# Designing a minibinder against TusB

The target is the sulfurtransferase complex subunit TusB from Gammaproteobacteria.

Target sequence: MPALHLLANPEAARTCLLAASDGDAVLLIGDGVFARRIAGRSGIRFGVLKDDAASRGLEPMAGLEVLTYDGFVEWVANFAKTVTWR

Starting binder sequence: EEYVLYIDLDEVLKDRPDLLKKVKKKHREMKRKLKKASSKEERRKIKKEFFKHALRIAVKNFGPKALLGNPYSSGKPDYFKPRFRFPDEEN

Modelled complex:
């Protein structure tokens, strides 16, 4: 079953990727936006919450979908389960 | 492995009675639609619409930490399926 991983702690990024399966998504939120270099693994969607990246002075990188809060809601609602990494 | 995290809307919105009023209205609309629903898929869509409404309000007003669960949890992953409800609602 596909899972949405909410990565709020950049130190958990490697463990998150080890746990993720093809079809999963990883969304960077809060301080997790500093882990934006993890994007690029085939089979996984990577996103970043726009407001959290902007408030930390970070520009979007290629391979990251930039989500508003409305996009966040759609992702959470459309995955079978949610996993929080903090 | 996963659990359902019930998020108490009265508690989450206790300091925003204006938002609570809007969410309660939408919740009543969901209840009316569920009484008329004839299929499992239709009921699921109706519940999903309310969930998205409540989540949008929570995230816009409190950020995504509304979904991060217990702030005293260790650094271990939390697996859950979030649902919003009012506390007098058991079914």
């Amino acid at each position: 079953m596909p899972a949405l991983h909410l990565l709020a702690n950049p130190e958990a990024a490697r463990t998150c990727l080890l746990a993720a399966s093809d079809g999963d998504a990883v969304l960077l939120i809060g301080d997790g936006v500093f882990a934006r270099r993890i994007a690029g693994r085939s089979g996984i969607r990577f996103g970043v919450l726009k407001d959290d990246a902007a408030s930390r002075g970070l520009e979007p990188m290629a391979g990251l979908e930039v989500l508003t809060y409305d996009g966040f809601v759609e992702w959470v609602a459309n995955f079978a389960k949610t996993v929080t990494w903090r | 492995e996963e659990y359902v995290l019930y998020i108490d809307l009265d508690e989450v919105l206790k300091d925003r009675p204006d938002l609570l009023k809007k969410v309660k209205k939408k919740h009543r609309e969901m209840k009316r639609k569920l009484k008329k629903a004839s299929s499992k898929e239709e009921r699921r869509k109706i519940k999903k619409e309310f969930f998205k409404h409540a989540l949008r309000i929570a995230v816009k007003n409190f950020g995504p930490k509304a979904l991060l669960g217990n702030p005293y949890s260790s650094g271990k992953p939390d697996y859950f399926k979030p649902r919003f409800r009012f506390p007098d609602e058991e079914n």

All structures and binding changes here are computational predictions, and none has been checked by measurement.

## 1. How does the starting binder respond to Lys52Glu, Ser73Thr, Tyr79Pro and Phe80Leu?

Result: This variant is expected to be a much weaker binder, so the starting design remains the current lead. It cannot be placed reliably on the target. In the lead, Lys52 forms a salt bridge with target Glu74, Ser73 grazes target Arg86, Tyr79 rests against target Val83, and Phe80 shares a backbone hydrogen bond with target Thr82. Reversing a charge or putting proline beside a strand could each do harm, but their effects cannot be separated here.

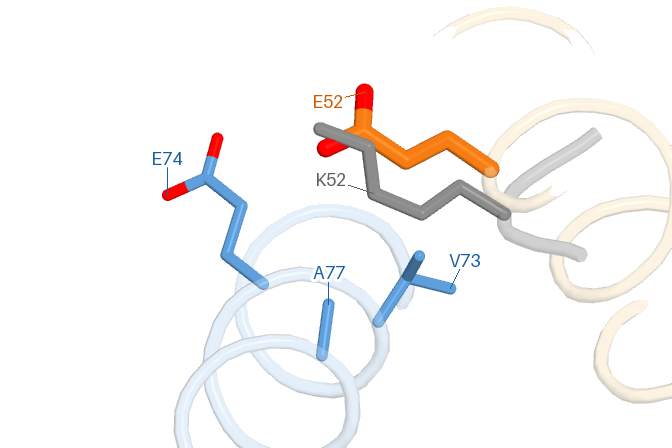
Binder Lys52Glu near target Val73, Glu74 and Ala77, with the old side chain gray, the new one orange and target residues blue. Dashes in these pictures mark polar contacts in a single prediction; a bond that most other predictions lack is treated as absent in the text.

## 2. What follows from Glu2Asp, Lys48Leu, Arg56His and Pro77Val in the binder?

Result: A much weaker binder is expected, with no dependable bound structure. In the current lead, Glu2 touches target Lys81 and Pro77 touches target Trp85. On the binder's third helix, Lys48 hydrogen-bonds to target Asn78 and Arg56 pairs with target Asp70. Leucine cannot make that hydrogen bond and histidine is short and mostly neutral, so lost polar pairing may contribute.

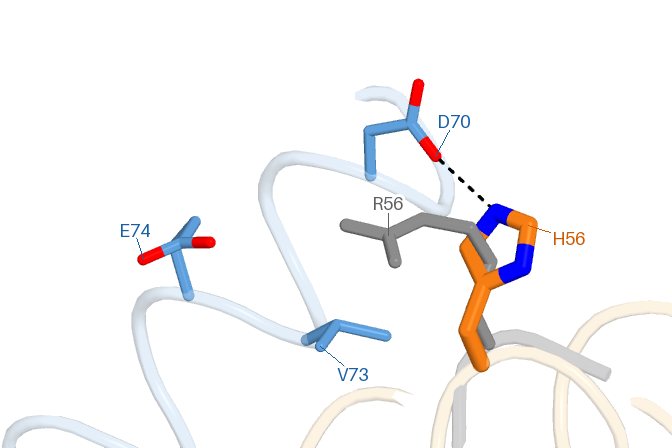
Binder Arg56His with target Asp70, Val73 and Glu74.

## 3. What does binder Lys52Tyr do on its own?

Result: The variant is expected to bind far more weakly, and its position on the target is uncertain. Lys52 lays its flexible chain against target Val73 and Ala77 while its charge meets target Glu74. A bulky, neutral ring probably suits neither role.

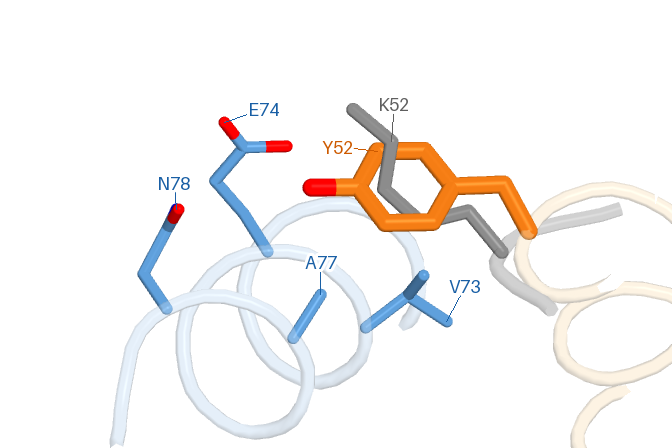
Binder Lys52Tyr with target Val73, Glu74, Ala77 and Asn78.

## 4. How does the binder fare with Val12Ile, Leu55Phe, Leu68Phe and Phe80His?

Result: It is expected to be a weaker binder. Position 12 stays off the interface, and Phe55 adds target Phe72 to the contacts leucine made with target Val73 and Val76. However, loop residue Phe68 loses target Ala8 and a backbone hydrogen bond to target Arg86. His80 only brushes target Thr82, without the former backbone bond. These losses plausibly outweigh the added helix contact.

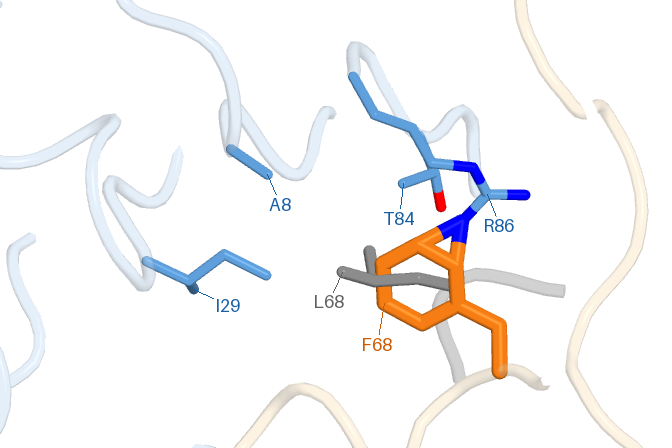
Binder Leu68Phe with target Ala8, Ile29, Thr84 and Arg86.

## 5. What is the effect of binder Lys81Phe?

Result: Predicted binding is essentially unchanged, and the current lead stays. The lysine, on the binder's second strand, hardly reaches target Ala80, whereas phenylalanine lies against target Ala80 and Lys81. Elsewhere, binder Glu2 gains a salt bridge to target Lys81, and binder Gly69 loses its backbone bond to target Arg86. These changes may cancel, or may each matter little.

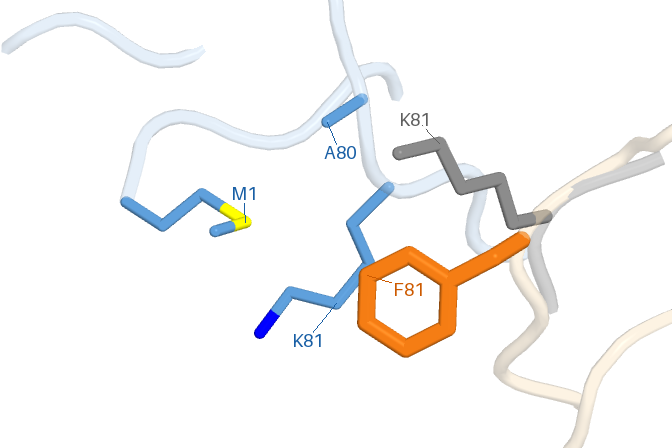
Binder Lys81Phe with target Met1, Ala80 and Lys81.

## 6. What happens with binder substitutions Ile7Val, Leu67Ile, Asn70Glu and Tyr79Glu?

Result: A weaker binder is expected. Position 7 makes no lasting target contact before or after. Ile67 keeps target Phe72 and Val76 but no longer reaches target Leu6, and Glu70 gives up the backbone bond to target Arg86. Glu79 gains a salt bridge with target Lys81, which apparently cannot make up for a looser loop.

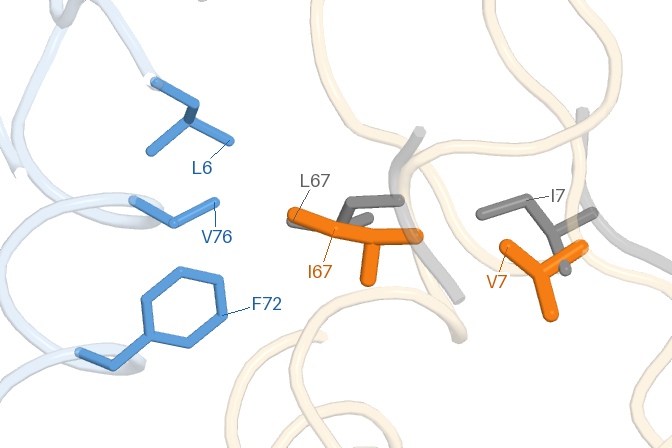
Binder Leu67Ile and Ile7Val with target Leu6, Phe72 and Val76.

## 7. What does binder Lys52Glu do on its own?

Result: This variant is expected to be a weaker binder. Glutamate still contacts target Val73 and Ala77, but the salt bridge to target Glu74 disappears and like charges become neighbors. Together with Lys52Tyr, this suggests that the position needs a positive charge. The decline is smaller than in variant 1, so the other substitutions there probably added to the damage.

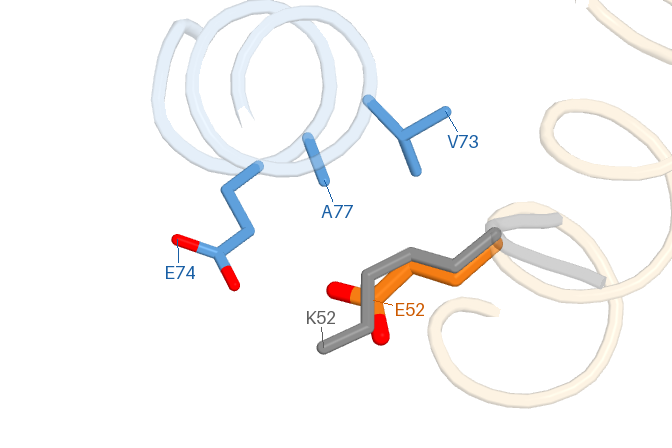
Binder Lys52Glu with target Val73, Glu74 and Ala77.

## 8. How does binder Leu68Asn compare with the current lead?

Result: The expectation is a weaker binder. Leucine lies against target Ala8, Thr84 and Arg86, with a backbone hydrogen bond to the arginine. Asparagine retains only hydrogen bonding to that arginine, and binder Gly69 loses its own bond there. A short, neutral, polar side chain seems to offer too little in exchange for the lost packing.

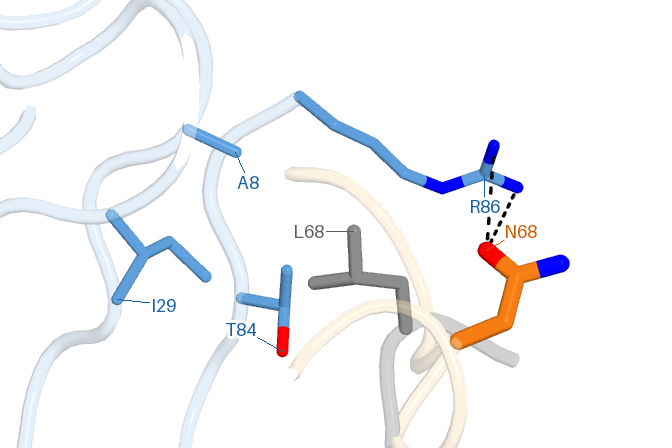
Binder Leu68Asn with target Ala8, Ile29, Thr84 and Arg86.

## 9. What comes of binder Leu55Ile?

Result: The variant is expected to be a far weaker binder, and no trustworthy complex emerges. Leu55 reaches from the third helix to target Val73 and Val76. Isoleucine is similarly hydrophobic but branches next to the backbone, which may spoil the fit or strain the helix. Shape appears to matter as well as greasiness.

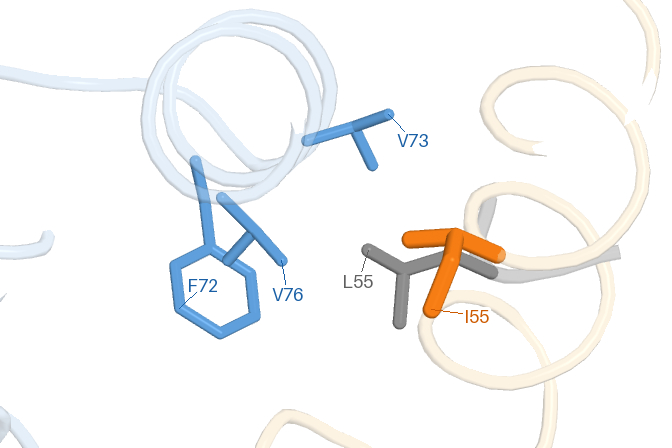
Binder Leu55Ile with target Phe72, Val73 and Val76.

## 10. What comes of binder Leu55Lys?

Result: Much weaker binding is expected, with no well-defined placement on the target. Lysine brings a charge to the spot where leucine covers target Val73 and Val76. Burying it without an acidic partner would be costly, a likely reason for the decline.

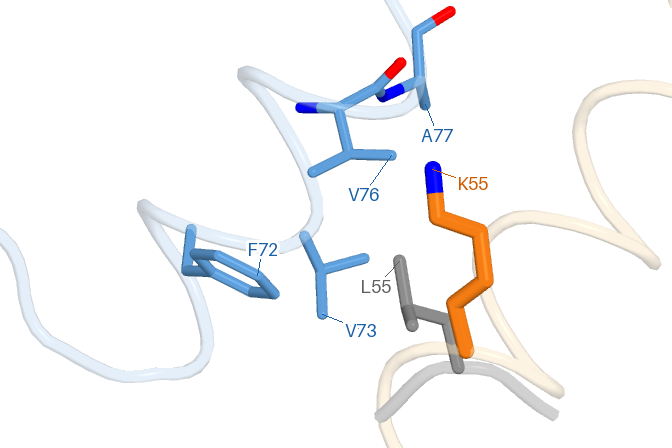
Binder Leu55Lys, overlaid on the current lead's pose, with target Phe72, Val73, Val76 and Ala77.

## 11. How does binder Asp78Tyr affect the complex?

Result: It gives what is expected to be a weaker binder. Asp78, in the loop before the second strand, shares a backbone hydrogen bond with target Thr84. Tyrosine loses this and only skims target Thr82, Val83 and Thr84, while binder Gly69 loses its bond to target Arg86. The large ring may shift the loop without finding a snug site of its own.

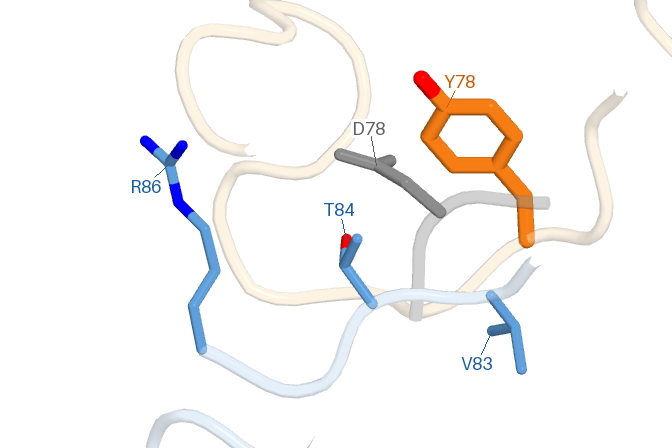
Binder Asp78Tyr with target Val83, Thr84 and Arg86.

## 12. How does the binder fare with Leu55Phe, Pro64Ala, Pro77Lys and Tyr79Phe?

Result: A far weaker binder is expected. Phe55 again adds target Phe72, but the loop contacts thin out. Ala64 keeps target Phe72 while losing the proline's contacts with target Ile29 and Leu49. Lys77 leaves target Trp85, and Phe79 scarcely meets target Val83. Replacing both prolines may cost rigidity as well as packing, though no single substitution can be blamed.

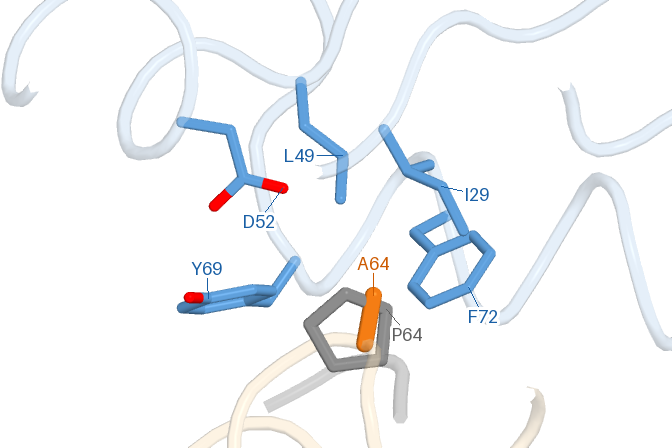
Binder Pro64Ala with target Ile29, Leu49, Asp52, Tyr69 and Phe72.

## 13. What follows from Ala58Val, Asn70Pro, Ser74Pro and Asp78Val in the binder?

Result: This variant is expected to be a stronger binder and becomes the current lead, carrying all four substitutions forward. The substituted residues' own contacts do not explain the gain. Val58 and Pro74 make no sustained target contact, while Pro70 and Val78 lose the backbone bonds to target Arg86 and Thr84, respectively. Binder Leu68 also loses its backbone bond to target Arg86.

The gains lie elsewhere: binder Tyr72 now meets target Trp85, and binder Tyr79 reaches target Ala3 and Lys81. The prolines may stiffen the loop in a useful shape, but the credit belongs to the set.

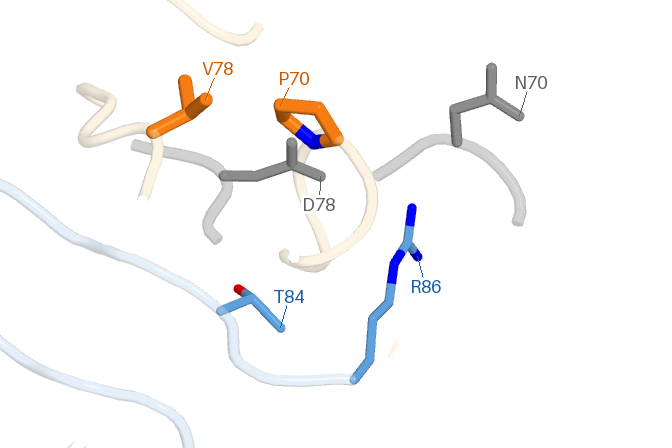
Binder Asp78Val and Asn70Pro with target Thr84 and Arg86.

## 14. What happens with binder substitutions Arg56Asn, Gly63Phe, Leu68Trp and Pro70Tyr?

Result: The variant is expected to be a much weaker binder than the current lead, and its docking is unreliable. In the lead, Arg56 pairs with target Asp70, Gly63 grazes target Tyr69, Leu68 lies against target Thr84 and Arg86, and Pro70 brushes that arginine. Removing a positive charge while crowding the loop with aromatic rings could upset both regions.

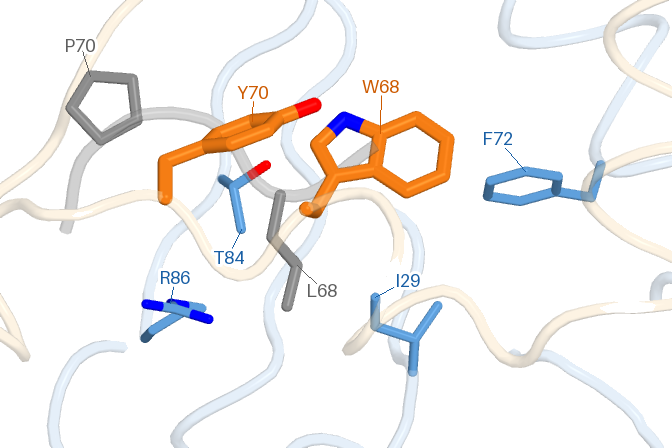
Binder Leu68Trp and Pro70Tyr with target Ile29, Phe72, Thr84 and Arg86.

## 15. What is the effect of binder Lys60Ala?

Result: A weaker binder is expected. In the current lead, this third-helix lysine lies along target Tyr69 and forms a salt bridge with target Asp70. Alanine loses the bridge and hardly reaches the ring, so this variant alone cannot show which loss matters.

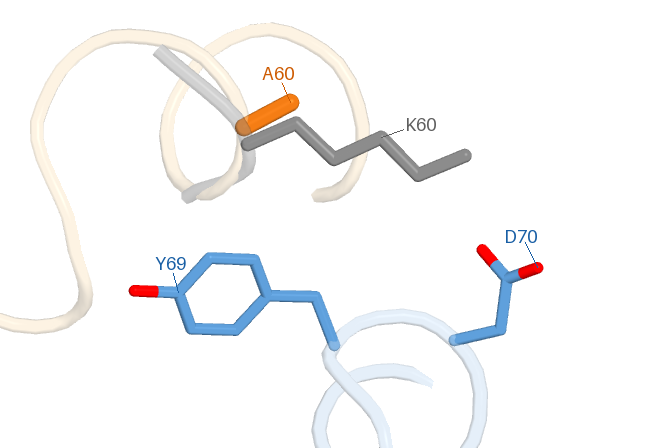
Binder Lys60Ala with target Tyr69 and Asp70.

## 16. What is the effect of binder Lys81Tyr?

Result: The variant is expected to bind about as well as the current lead, which is kept. Like phenylalanine earlier, tyrosine turns a glancing contact into packing against target Ala80 and Lys81, and binder Glu2 gains a salt bridge to that lysine. Extra contact at this edge seems to add little.

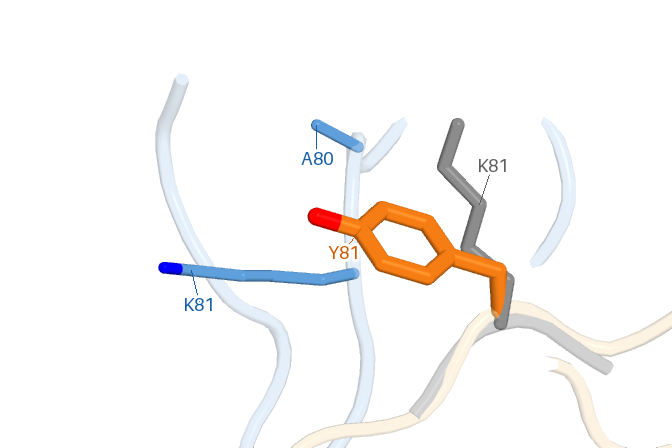
Binder Lys81Tyr with target Ala80 and Lys81.

## 17. How does binder Lys60Glu compare with the current lead?

Result: Expected binding is roughly equal, and Lys60 is retained. Glutamate loses the salt bridge to target Asp70 but still lies against target Tyr69, and binder Arg56 gains contact with target Tyr69 and Val73. Set beside Lys60Ala, this suggests that covering the tyrosine matters more here than charge.

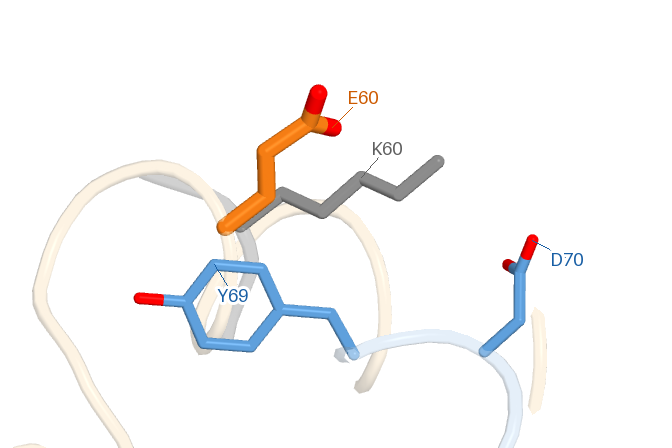
Binder Lys60Glu with target Tyr69 and Asp70.

## 18. What comes of binder Phe80Trp?

Result: This is expected to be a weaker binder. Tryptophan preserves the backbone hydrogen bond with target Thr82 but loses phenylalanine's packing against target Thr82 and Val83. Binder Tyr72 also parts from target Trp85. The larger ring probably fits poorly beside the target's strand.

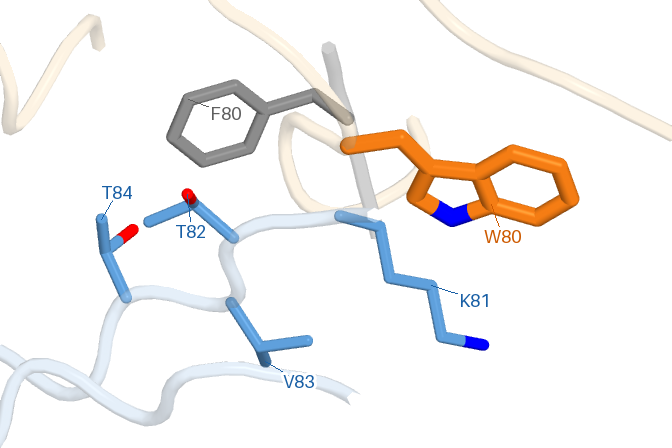
Binder Phe80Trp with target Lys81, Thr82, Val83 and Thr84.

## 19. What comes of binder Leu68Glu?

Result: The variant is expected to be a stronger binder and becomes the current lead. Glutamate gives up leucine's contact with target Thr84, but stays against target Arg86 and gains a backbone hydrogen bond to it. Binder Pro70 also gains a backbone bond to that arginine, and binder Leu67 reaches target Leu6.

Unlike the asparagine tried in the starting design, glutamate offers both length and negative charge. These may help settle the loop around the arginine, although no salt bridge is seen.

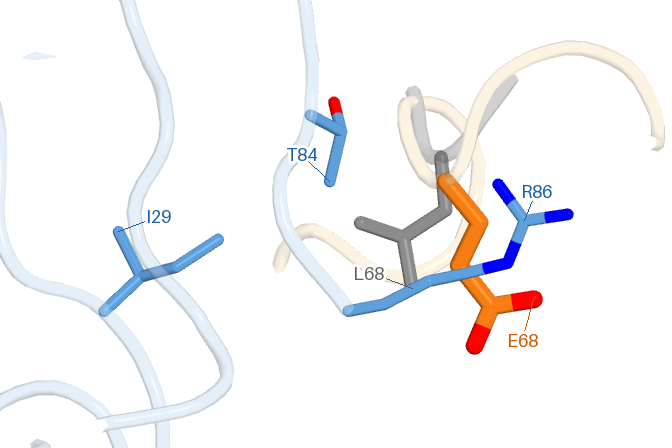
Binder Leu68Glu with target Ile29, Thr84 and Arg86.

## The final design

The best design overall is variant 19, which carries Ala58Val, Leu68Glu, Asn70Pro, Ser74Pro and Asp78Val. Its interface is modelled with confidence, and it is expected to be a much stronger binder than the starting design.

Final binder sequence: EEYVLYIDLDEVLKDRPDLLKKVKKKHREMKRKLKKASSKEERRKIKKEFFKHALRIVVKNFGPKALEGPPYSPGKPVYFKPRFRFPDEEN

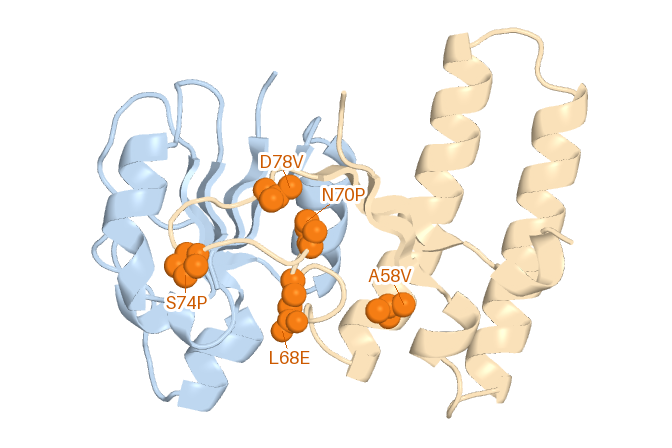
The whole final complex, with the target pale blue, the binder pale orange and side chains that differ from the start as orange spheres.

## What TusB wants from a binder

Against the target's helix, the predictions favor a hydrophobic center with polar flanks. Binder Phe51, Leu55 and Val59 together cover target Tyr69, Phe72, Val73, Val76 and Ala77, while Lys48, Lys52 and Arg56 meet target Asn78, Glu74 and Asp70, respectively. The clearest preferences are leucine at position 55, a positive charge at 52, and a side chain at 60 long enough to cover target Tyr69.

In the binder's loop, the favored designs keep Pro64 against target Ile29, Leu49 and Phe72, and Leu67 against target Leu6, Phe72 and Val76. Glu68 and the adjoining backbone hold target Arg86. Prolines at 70 and 74 and valines at 58 and 78 are supported only as a group. Along the target's last strand, binder Pro77, Tyr79 and Phe80 supply ring packing, with Phe80 also pairing backbones with target Thr82.

The predictions disfavor isoleucine or lysine at binder position 55, glutamate or tyrosine at 52, alanine at 60, asparagine at 68, tyrosine at 78 and tryptophan at 80. An aromatic ring at 81 is tolerated but brings no expected gain.